# A nanobody against an acylphosphatase

Our starting design is a nanobody modelled with CDR2 against a helix of its target, and CDR3 and CDR1 along the neighbouring strand. The target is an acylphosphatase from Candidatus Dependentiae. Every structure and binding effect described here is a computer prediction, and none has been measured.

Target sequence: MNKCLKIQLTLEMKEGFLQSFIQHNARLFDLEGTAQFTSPDKLRVVVCGEKDLVDNFIDIIHKESLPSGITDIEIEPYIKDKDYRGVFRVIE

Starting nanobody: QVQLQESGGGLVQAGGSLRLSCAASGHTDSLAAMGWFRQAPGKEREFVGAITTYSGTTSYADSVKDRFTISRDNAKNTVYLEMNNLKPEDTAVYYCAASRRYSVYRPDSFPYAYWGQGTQVTVSS

Numbering runs sequentially along each chain, without an antibody scheme. Each mutant is made from, and compared with, the best design so far, the incumbent. Replacements are always in the nanobody, and the residues they touch are the target's unless stated otherwise.

## The strand and the helix beside it

We begin in CDR3 with Ser103Ile, where the serine hydrogen-bonds to the target's Asp72. Predicted affinity falls. The mutant has no reliable pose, but isoleucine lacks the hydroxyl that suits a carboxylate partner, which may be the cost.

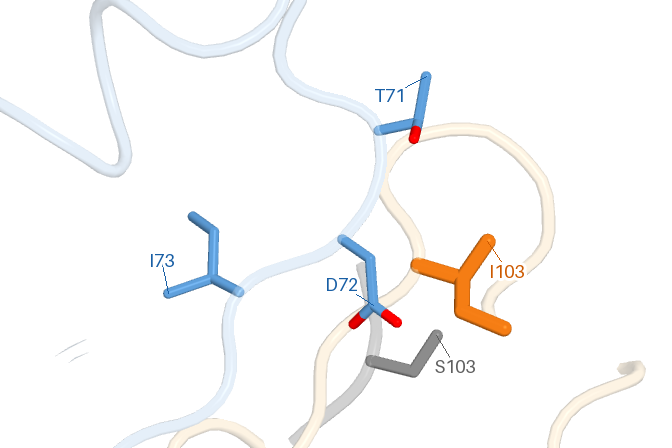
Ser103Ile near the target's Thr71, Asp72 and Ile73, with the old side chain gray, the new one orange and target residues blue. Here and below, any dashes link polar atoms that lie close in one sampled model; the description keeps to bonds found in a majority of the models.

Next comes Ala32Pro/Tyr54Ala/Tyr102Phe/Tyr105Lys. Tyr54 in CDR2 rests on Leu5, Asp55, Ile58 and Ile75, and Tyr105 on Thr71; Ala32 grazes Ile75, and Tyr102 skims Asp72 to Glu74. The combination is predicted to be harmful and cannot be placed with confidence. Removing the ring at 54 from a largely hydrophobic patch is one possible cause.

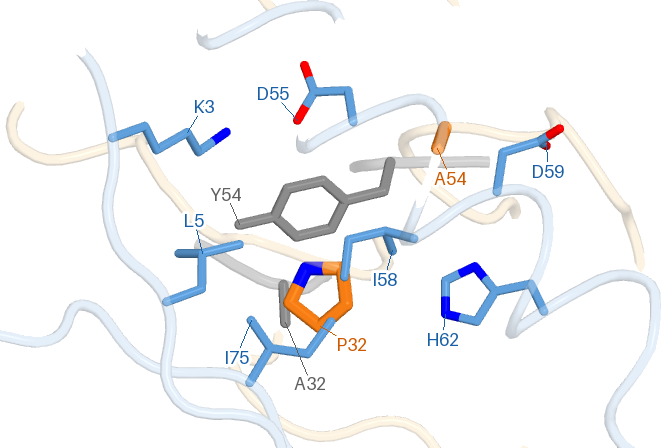
Tyr54Ala and Ala32Pro, with the target's Leu5, Asp55, Ile58 and Ile75.

Tyr102Ile alone exchanges that lightly engaged CDR3 ring for a branched aliphatic side chain. Predicted affinity hardly moves. The pose is uncertain, but the tyrosine seems to contribute little.

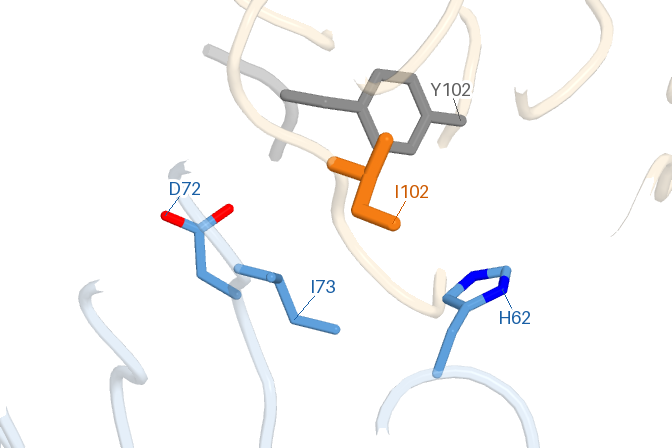
Tyr102Ile beside the target's His62, Asp72 and Ile73.

In Ser30Val/Thr57Gln/Arg100Tyr/Arg101Tyr, the original Ser30 touches Pro77 and Arg101 lies against Glu74, while Thr57 brushes His62 and Arg100 brushes Ile75 to Pro77. Here predicted affinity falls, and no dependable pose emerges. Losing positive charge beside an acidic strand could be responsible, though the replacements are not separated.

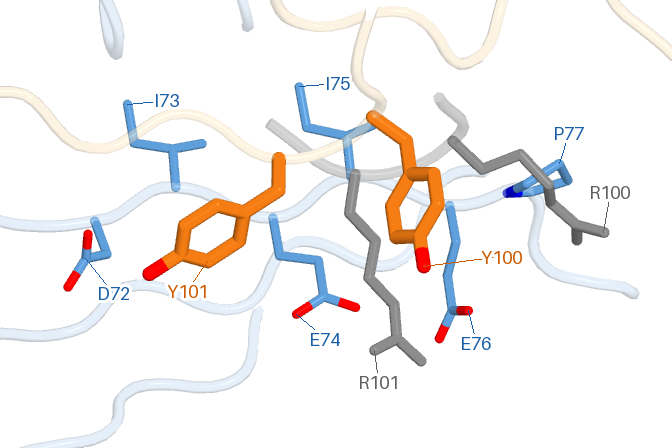
Arg101Tyr and Arg100Tyr along the target's Asp72 to Pro77.

Thr52Asn/Ser55Tyr changes two small CDR2 residues that lean on the helix at His62. The pair is predicted to be harmful. Larger side chains might crowd the helix, but we have no trustworthy pose to check.

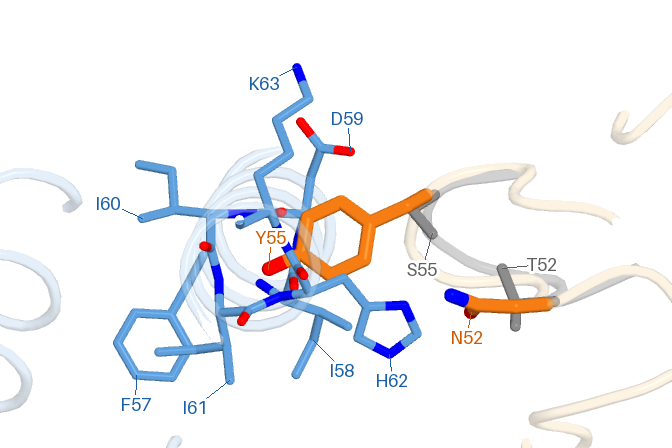
Ser55Tyr and Thr52Asn, laid onto the earlier pose, near the target's Asp59 and His62.

Tyr102Trp enlarges the ring that skims the strand. This is predicted to be harmless, with no advantage. Trp102 makes a main-chain hydrogen bond with Ile75, and the nanobody's Tyr54 gains a backbone hydrogen bond to Lys3. These contacts do not explain the tie, and the incumbent stays.

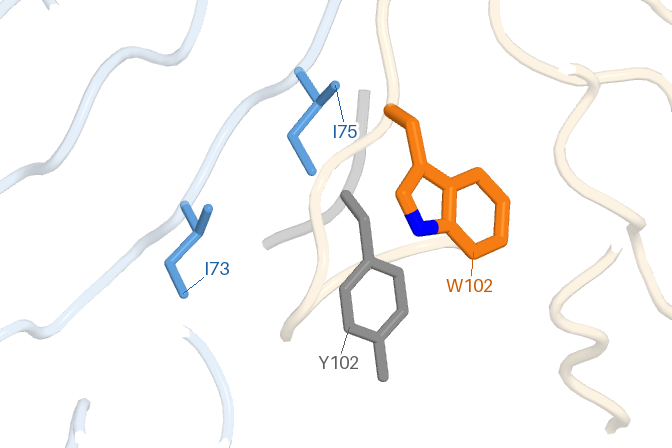
Tyr102Trp with the target's Ile73 and Ile75.

Tyr54Phe removes the hydroxyl from the ring lying on Leu5, Asp55, Ile58 and Ile75. Again predicted affinity holds level. Phe54 keeps the isoleucines, and the nanobody's Thr57 settles against His62. The hydroxyl appears dispensable, but the starting design remains the incumbent.

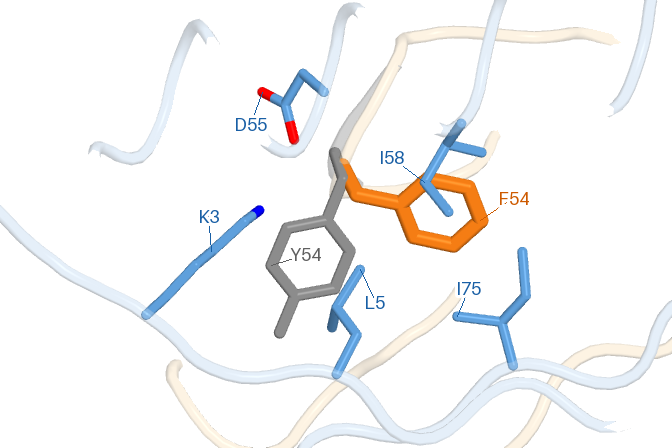
Tyr54Phe, with the old binder laid onto the new pose, near the target's Leu5, Asp55, Ile58 and Ile75.

Now take Ala33Ile/Tyr102Ile/Phe110Tyr/Tyr112Gly. Tyr102 only skims the strand, and the other three have no lasting target contact. Predicted affinity rises sharply, making this mutant the incumbent. Ile102 meets His62 and pairs its backbone with Ile73. The nanobody's Ser30 gains contact with Glu76, Ala32 with Ile75 and Tyr54 with Asp59, while Ser103 lets go of Asp72. Since Tyr102Ile alone made no difference, the other replacements, still away from the target, may help by reshaping the loops.

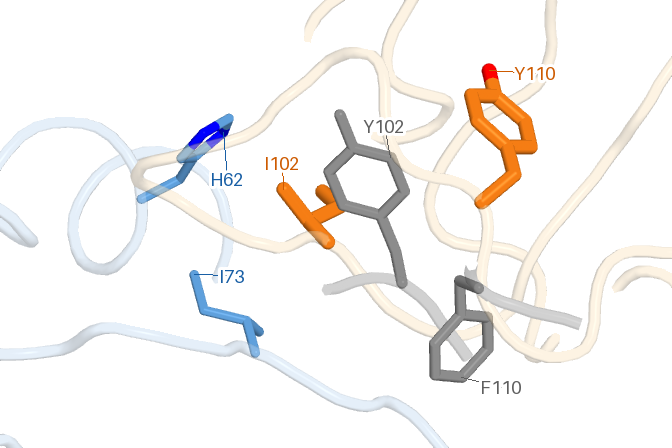
Tyr102Ile and Phe110Tyr, with the target's His62 and Ile73.

## Around Leu66 and Thr71

Thr52Leu/Thr57Ile/Val104Leu/Tyr105Gly alters both CDR2 and CDR3. The threonines graze His62 and Asp59, respectively. Val104 now nestles among Ser65, Leu66, Ile70 and Thr71, pairing its backbone with Thr71, while Tyr105 hydrogen-bonds to Glu12 and covers Leu66 and Thr71. Predicted affinity falls steeply, with no credible pose. Glycine gives up the tyrosine's side-chain contacts and leucine may fit poorly, but we cannot apportion the loss.

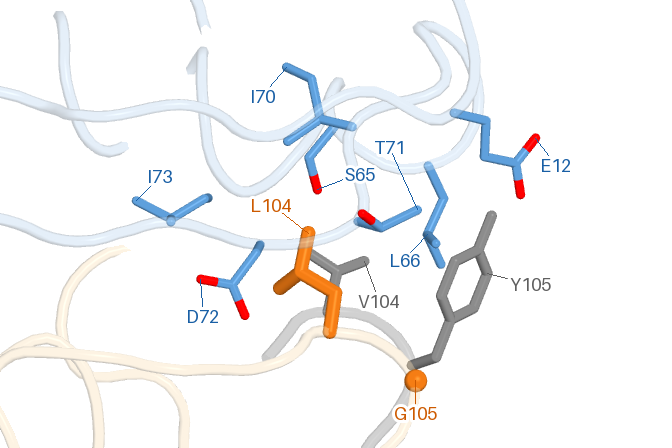
Val104Leu and Tyr105Gly among the target's Glu12, Ser65, Leu66, Ile70 and Thr71.

Val104Phe changes only the valine in that niche between helix and strand. It is predicted to be very harmful. Phe104 keeps the old contacts, including the backbone bond, and reaches His62 and Ile73 too. Touching more is no guarantee of fit: the site probably prefers a compact side chain, and valine's branched shape also suits an extended backbone.

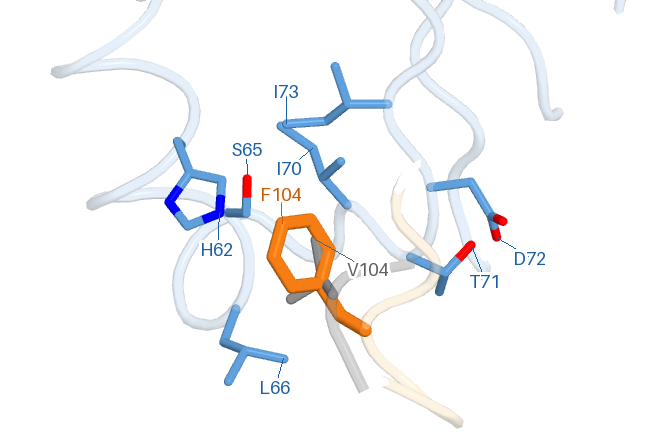
Val104Phe with the target's His62, Ser65, Leu66 and Ile70 to Ile73.

## The face around Ile58 and His62

Ala32Phe/Thr57Tyr puts rings where CDR1's alanine rests on Ile75 and CDR2's threonine grazes Asp59. The result is a large fall in predicted affinity. No convincing pose remains; crowding at either position is plausible.

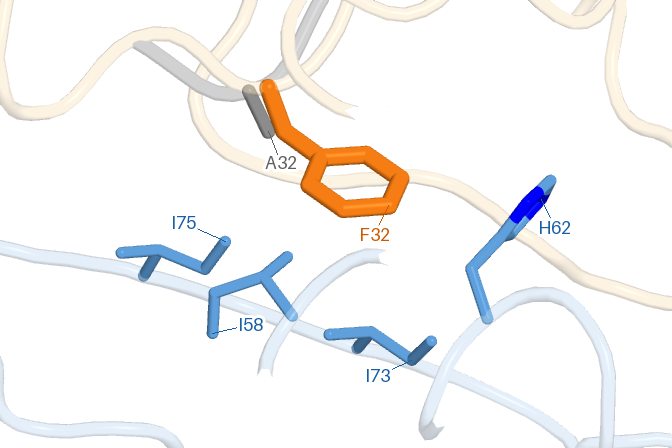
Ala32Phe near the target's Ile58, His62, Ile73 and Ile75.

Consider Tyr54Leu/Arg101Trp. Tyr54 lies across Asp55, Ile58, Asp59 and His62, hydrogen-bonding to the histidine, and Arg101 touches Glu74 and forms a salt bridge with Asp72. Predicted affinity falls heavily, and the pose is unresolved. Losing the flat ring, the charge pair or both could account for it.

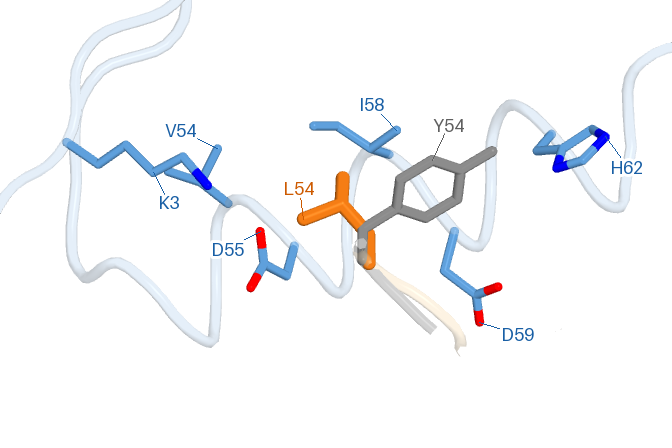
Tyr54Leu, laid onto the earlier pose, with the target's Asp55, Ile58, Asp59 and His62.

Tyr54Trp/Tyr105Phe keeps both positions aromatic while replacing the tyrosines that hydrogen-bond to His62 and Glu12. This is predicted to be strongly harmful. Without a firm pose, we can only suspect that tryptophan is too large or that Glu12 misses a polar partner.

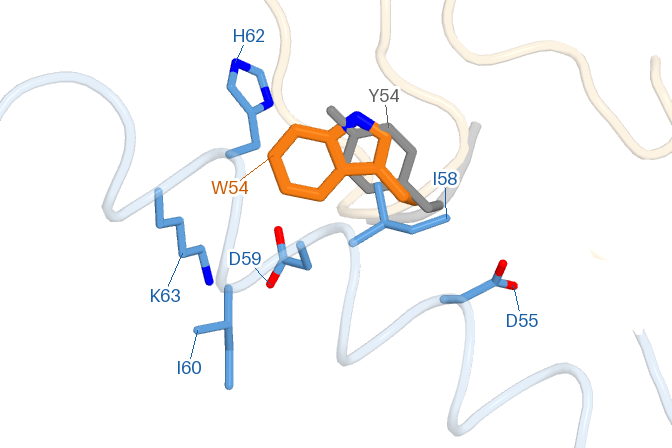
Tyr54Trp, laid onto the earlier pose, against the target's Asp55, Ile58, Asp59 and His62.

Tyr54Met puts a flexible chain in place of the ring spanning Asp55 to His62. Predicted affinity falls a long way. Met54 holds only Asp55 and Ile58. The nanobody's Ser55 gains a backbone hydrogen bond to Asp59, but Ala32 leaves Ile75 and Val104 leaves Ile70. A rigid ring here may steady the wider interface.

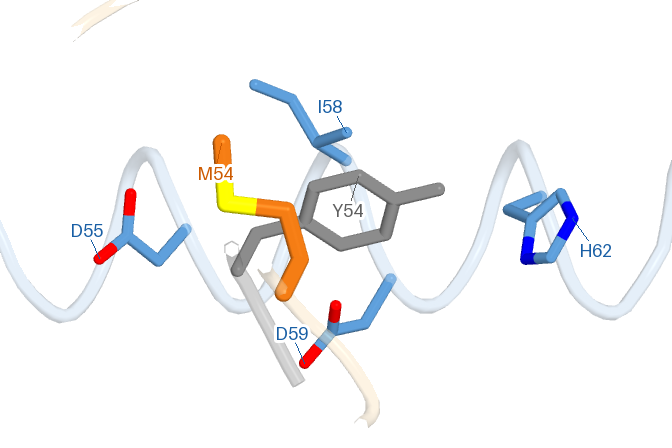
Tyr54Met beside the target's Asp55, Ile58, Asp59 and His62.

We return to Tyr54Phe, now in a design where the tyrosine hydrogen-bonds to His62. This time it is predicted to be helpful, and becomes the incumbent. Phe54 covers the same helix residues without that bond. The ring seems to be what matters, and the hydroxyl may not repay the cost of shedding water. The earlier tie reminds us that a replacement depends on its background.

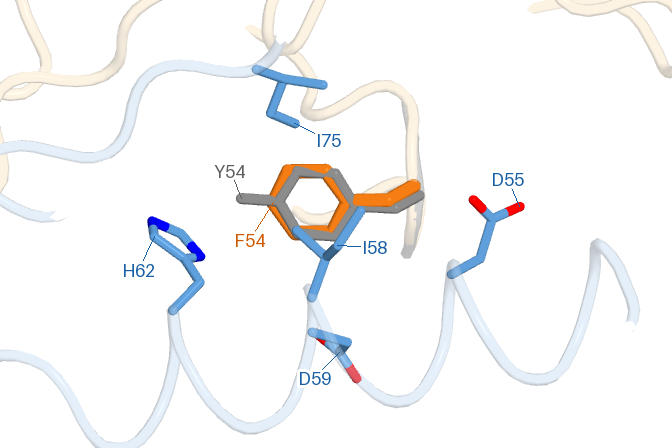
Tyr54Phe with the target's Asp55, Ile58, Asp59, His62 and Ile75.

Thr57Val/Ile102Leu changes the threonine near Asp59 and the isoleucine that touches His62 and pairs with Ile73. Predicted affinity falls markedly. Leu102 keeps those contacts and packs against Ile73, while Val57 meets His62. The nanobody's Phe54 shifts from His62 toward Ile75, Ala32 loses Ile75, and Ser55 switches its hydrogen bond from Asp59 to His62. Either replacement might be unsettling the fit around the histidine.

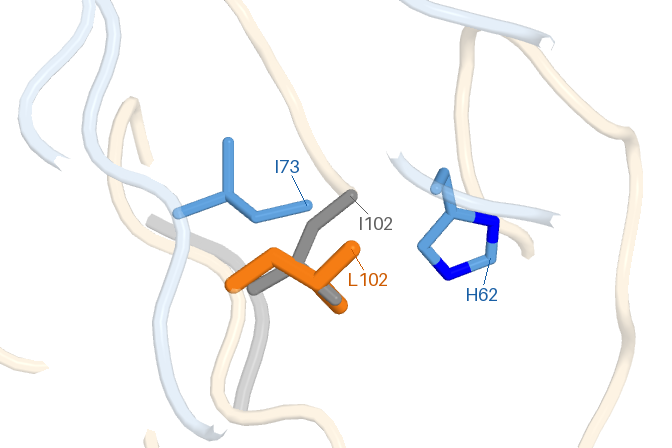
Ile102Leu beside the target's His62 and Ile73.

## The edges at Glu12 and Pro77

In Tyr105Arg/Tyr110Phe, Tyr105 is the residue that hydrogen-bonds to Glu12 and lies on Leu66 and Thr71; position 110, which has no steady target contact, reverts to its starting residue. Predicted affinity rises, and both replacements enter the incumbent. Arg105 gives up the packing for a salt bridge with Glu12. Charge pairing is the likely benefit, although Phe110 could contribute indirectly.

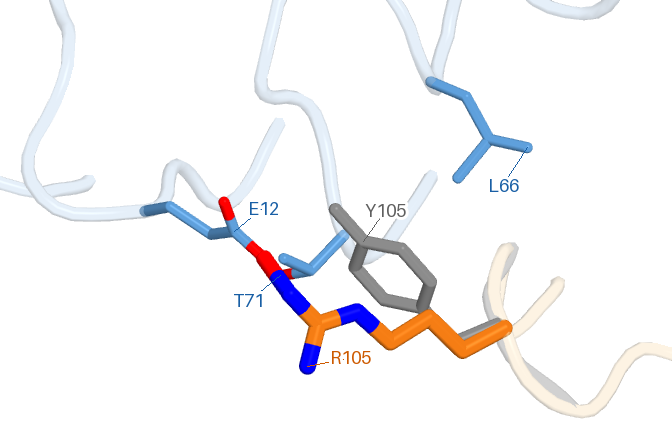
Tyr105Arg with the target's Glu12, Leu66 and Thr71.

Ser30Asn lengthens the CDR1 residue touching Ile75 and Pro77. The effect on predicted affinity is negligible, so serine stays. Asn30 only brushes Ile75, Glu76 and Pro77, suggesting that close packing here is of limited importance.

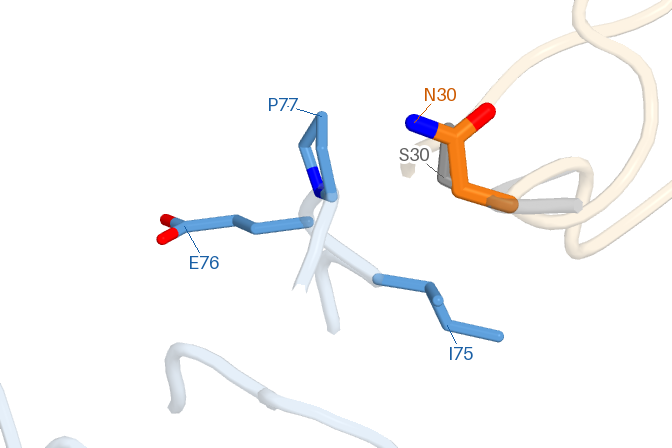
Ser30Asn near the target's Ile75, Glu76 and Pro77.

Ser30Arg/Phe54Pro replaces that same serine and the ring lying along the helix. The pair is predicted to be very harmful. Arg30 retains only Pro77, and Pro54 only Ile58. The nanobody's Ser55 now bonds to His62 and, through a backbone bond, to Asp59; Val104 gains Ile73; and framework Lys76 moves away from the target's like-charged Lys51. None of this compensates. Loss of the ring is the likelier cause, given the methionine result, though Arg30 is not tested alone.

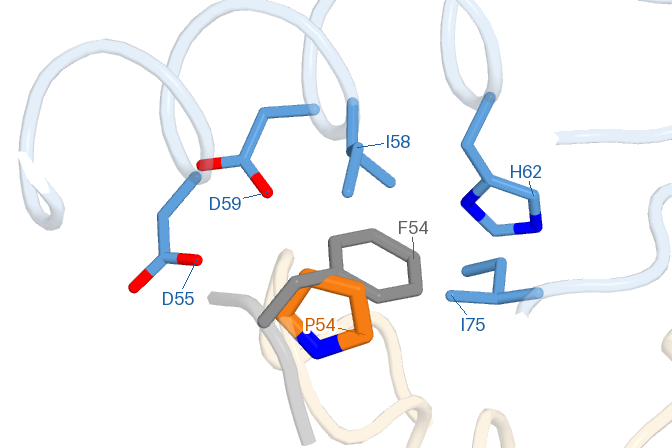
Phe54Pro with the target's Asp55, Ile58, Asp59, His62 and Ile75.

## The whole interface

The best design carries Ala33Ile/Tyr54Phe/Tyr102Ile/Tyr105Arg/Tyr112Gly. Its predicted affinity is far above the start's, and its interface is modelled with confidence.

Final nanobody: QVQLQESGGGLVQAGGSLRLSCAASGHTDSLAIMGWFRQAPGKEREFVGAITTFSGTTSYADSVKDRFTISRDNAKNTVYLEMNNLKPEDTAVYYCAASRRISVRRPDSFPGAYWGQGTQVTVSS

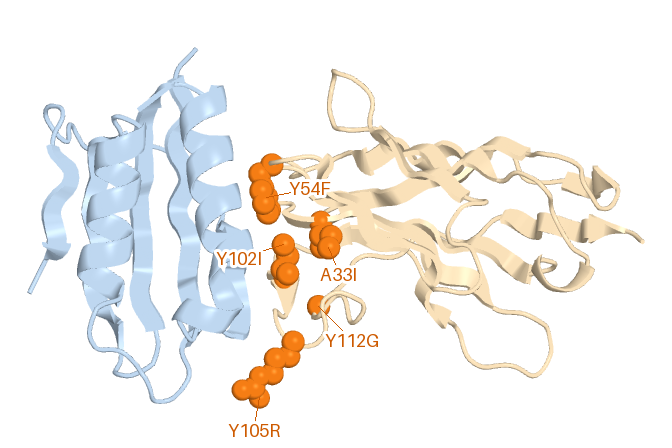
The final complex, with the target pale blue, the binder pale orange and side chains that differ from the start as orange spheres.

What does this target want? Along its strand, the predictions favor a CDR3 that pairs backbone to backbone: the nanobody's Arg100 with Ile75, Ile102 with Ile73 and Val104 with Thr71. They favor compact, branched hydrophobic side chains at 102 and 104, and positive charges facing the target's acids: Arg100 at Glu74, Arg101 at Asp72 and Arg105 at Glu12. Framework Lys76 adds a salt bridge to Asp55, though it sits close to the target's Lys51.

On the helix, they favor phenylalanine at binder position 54, spread over Asp55, Ile58, Asp59 and His62, with Ser55 hydrogen-bonding to Asp59. Small CDR1 residues suffice against Ile75 and Pro77. Ile33 and Gly112 are worth retaining as part of the combination that brought the large predicted gain.

The clearest things to avoid are a bulky ring at 104 and a flexible chain in place of the ring at 54. Enlarging positions 32, 52, 55 or 57 and removing the CDR3 arginines also look unfavorable, although that evidence comes only from combined replacements.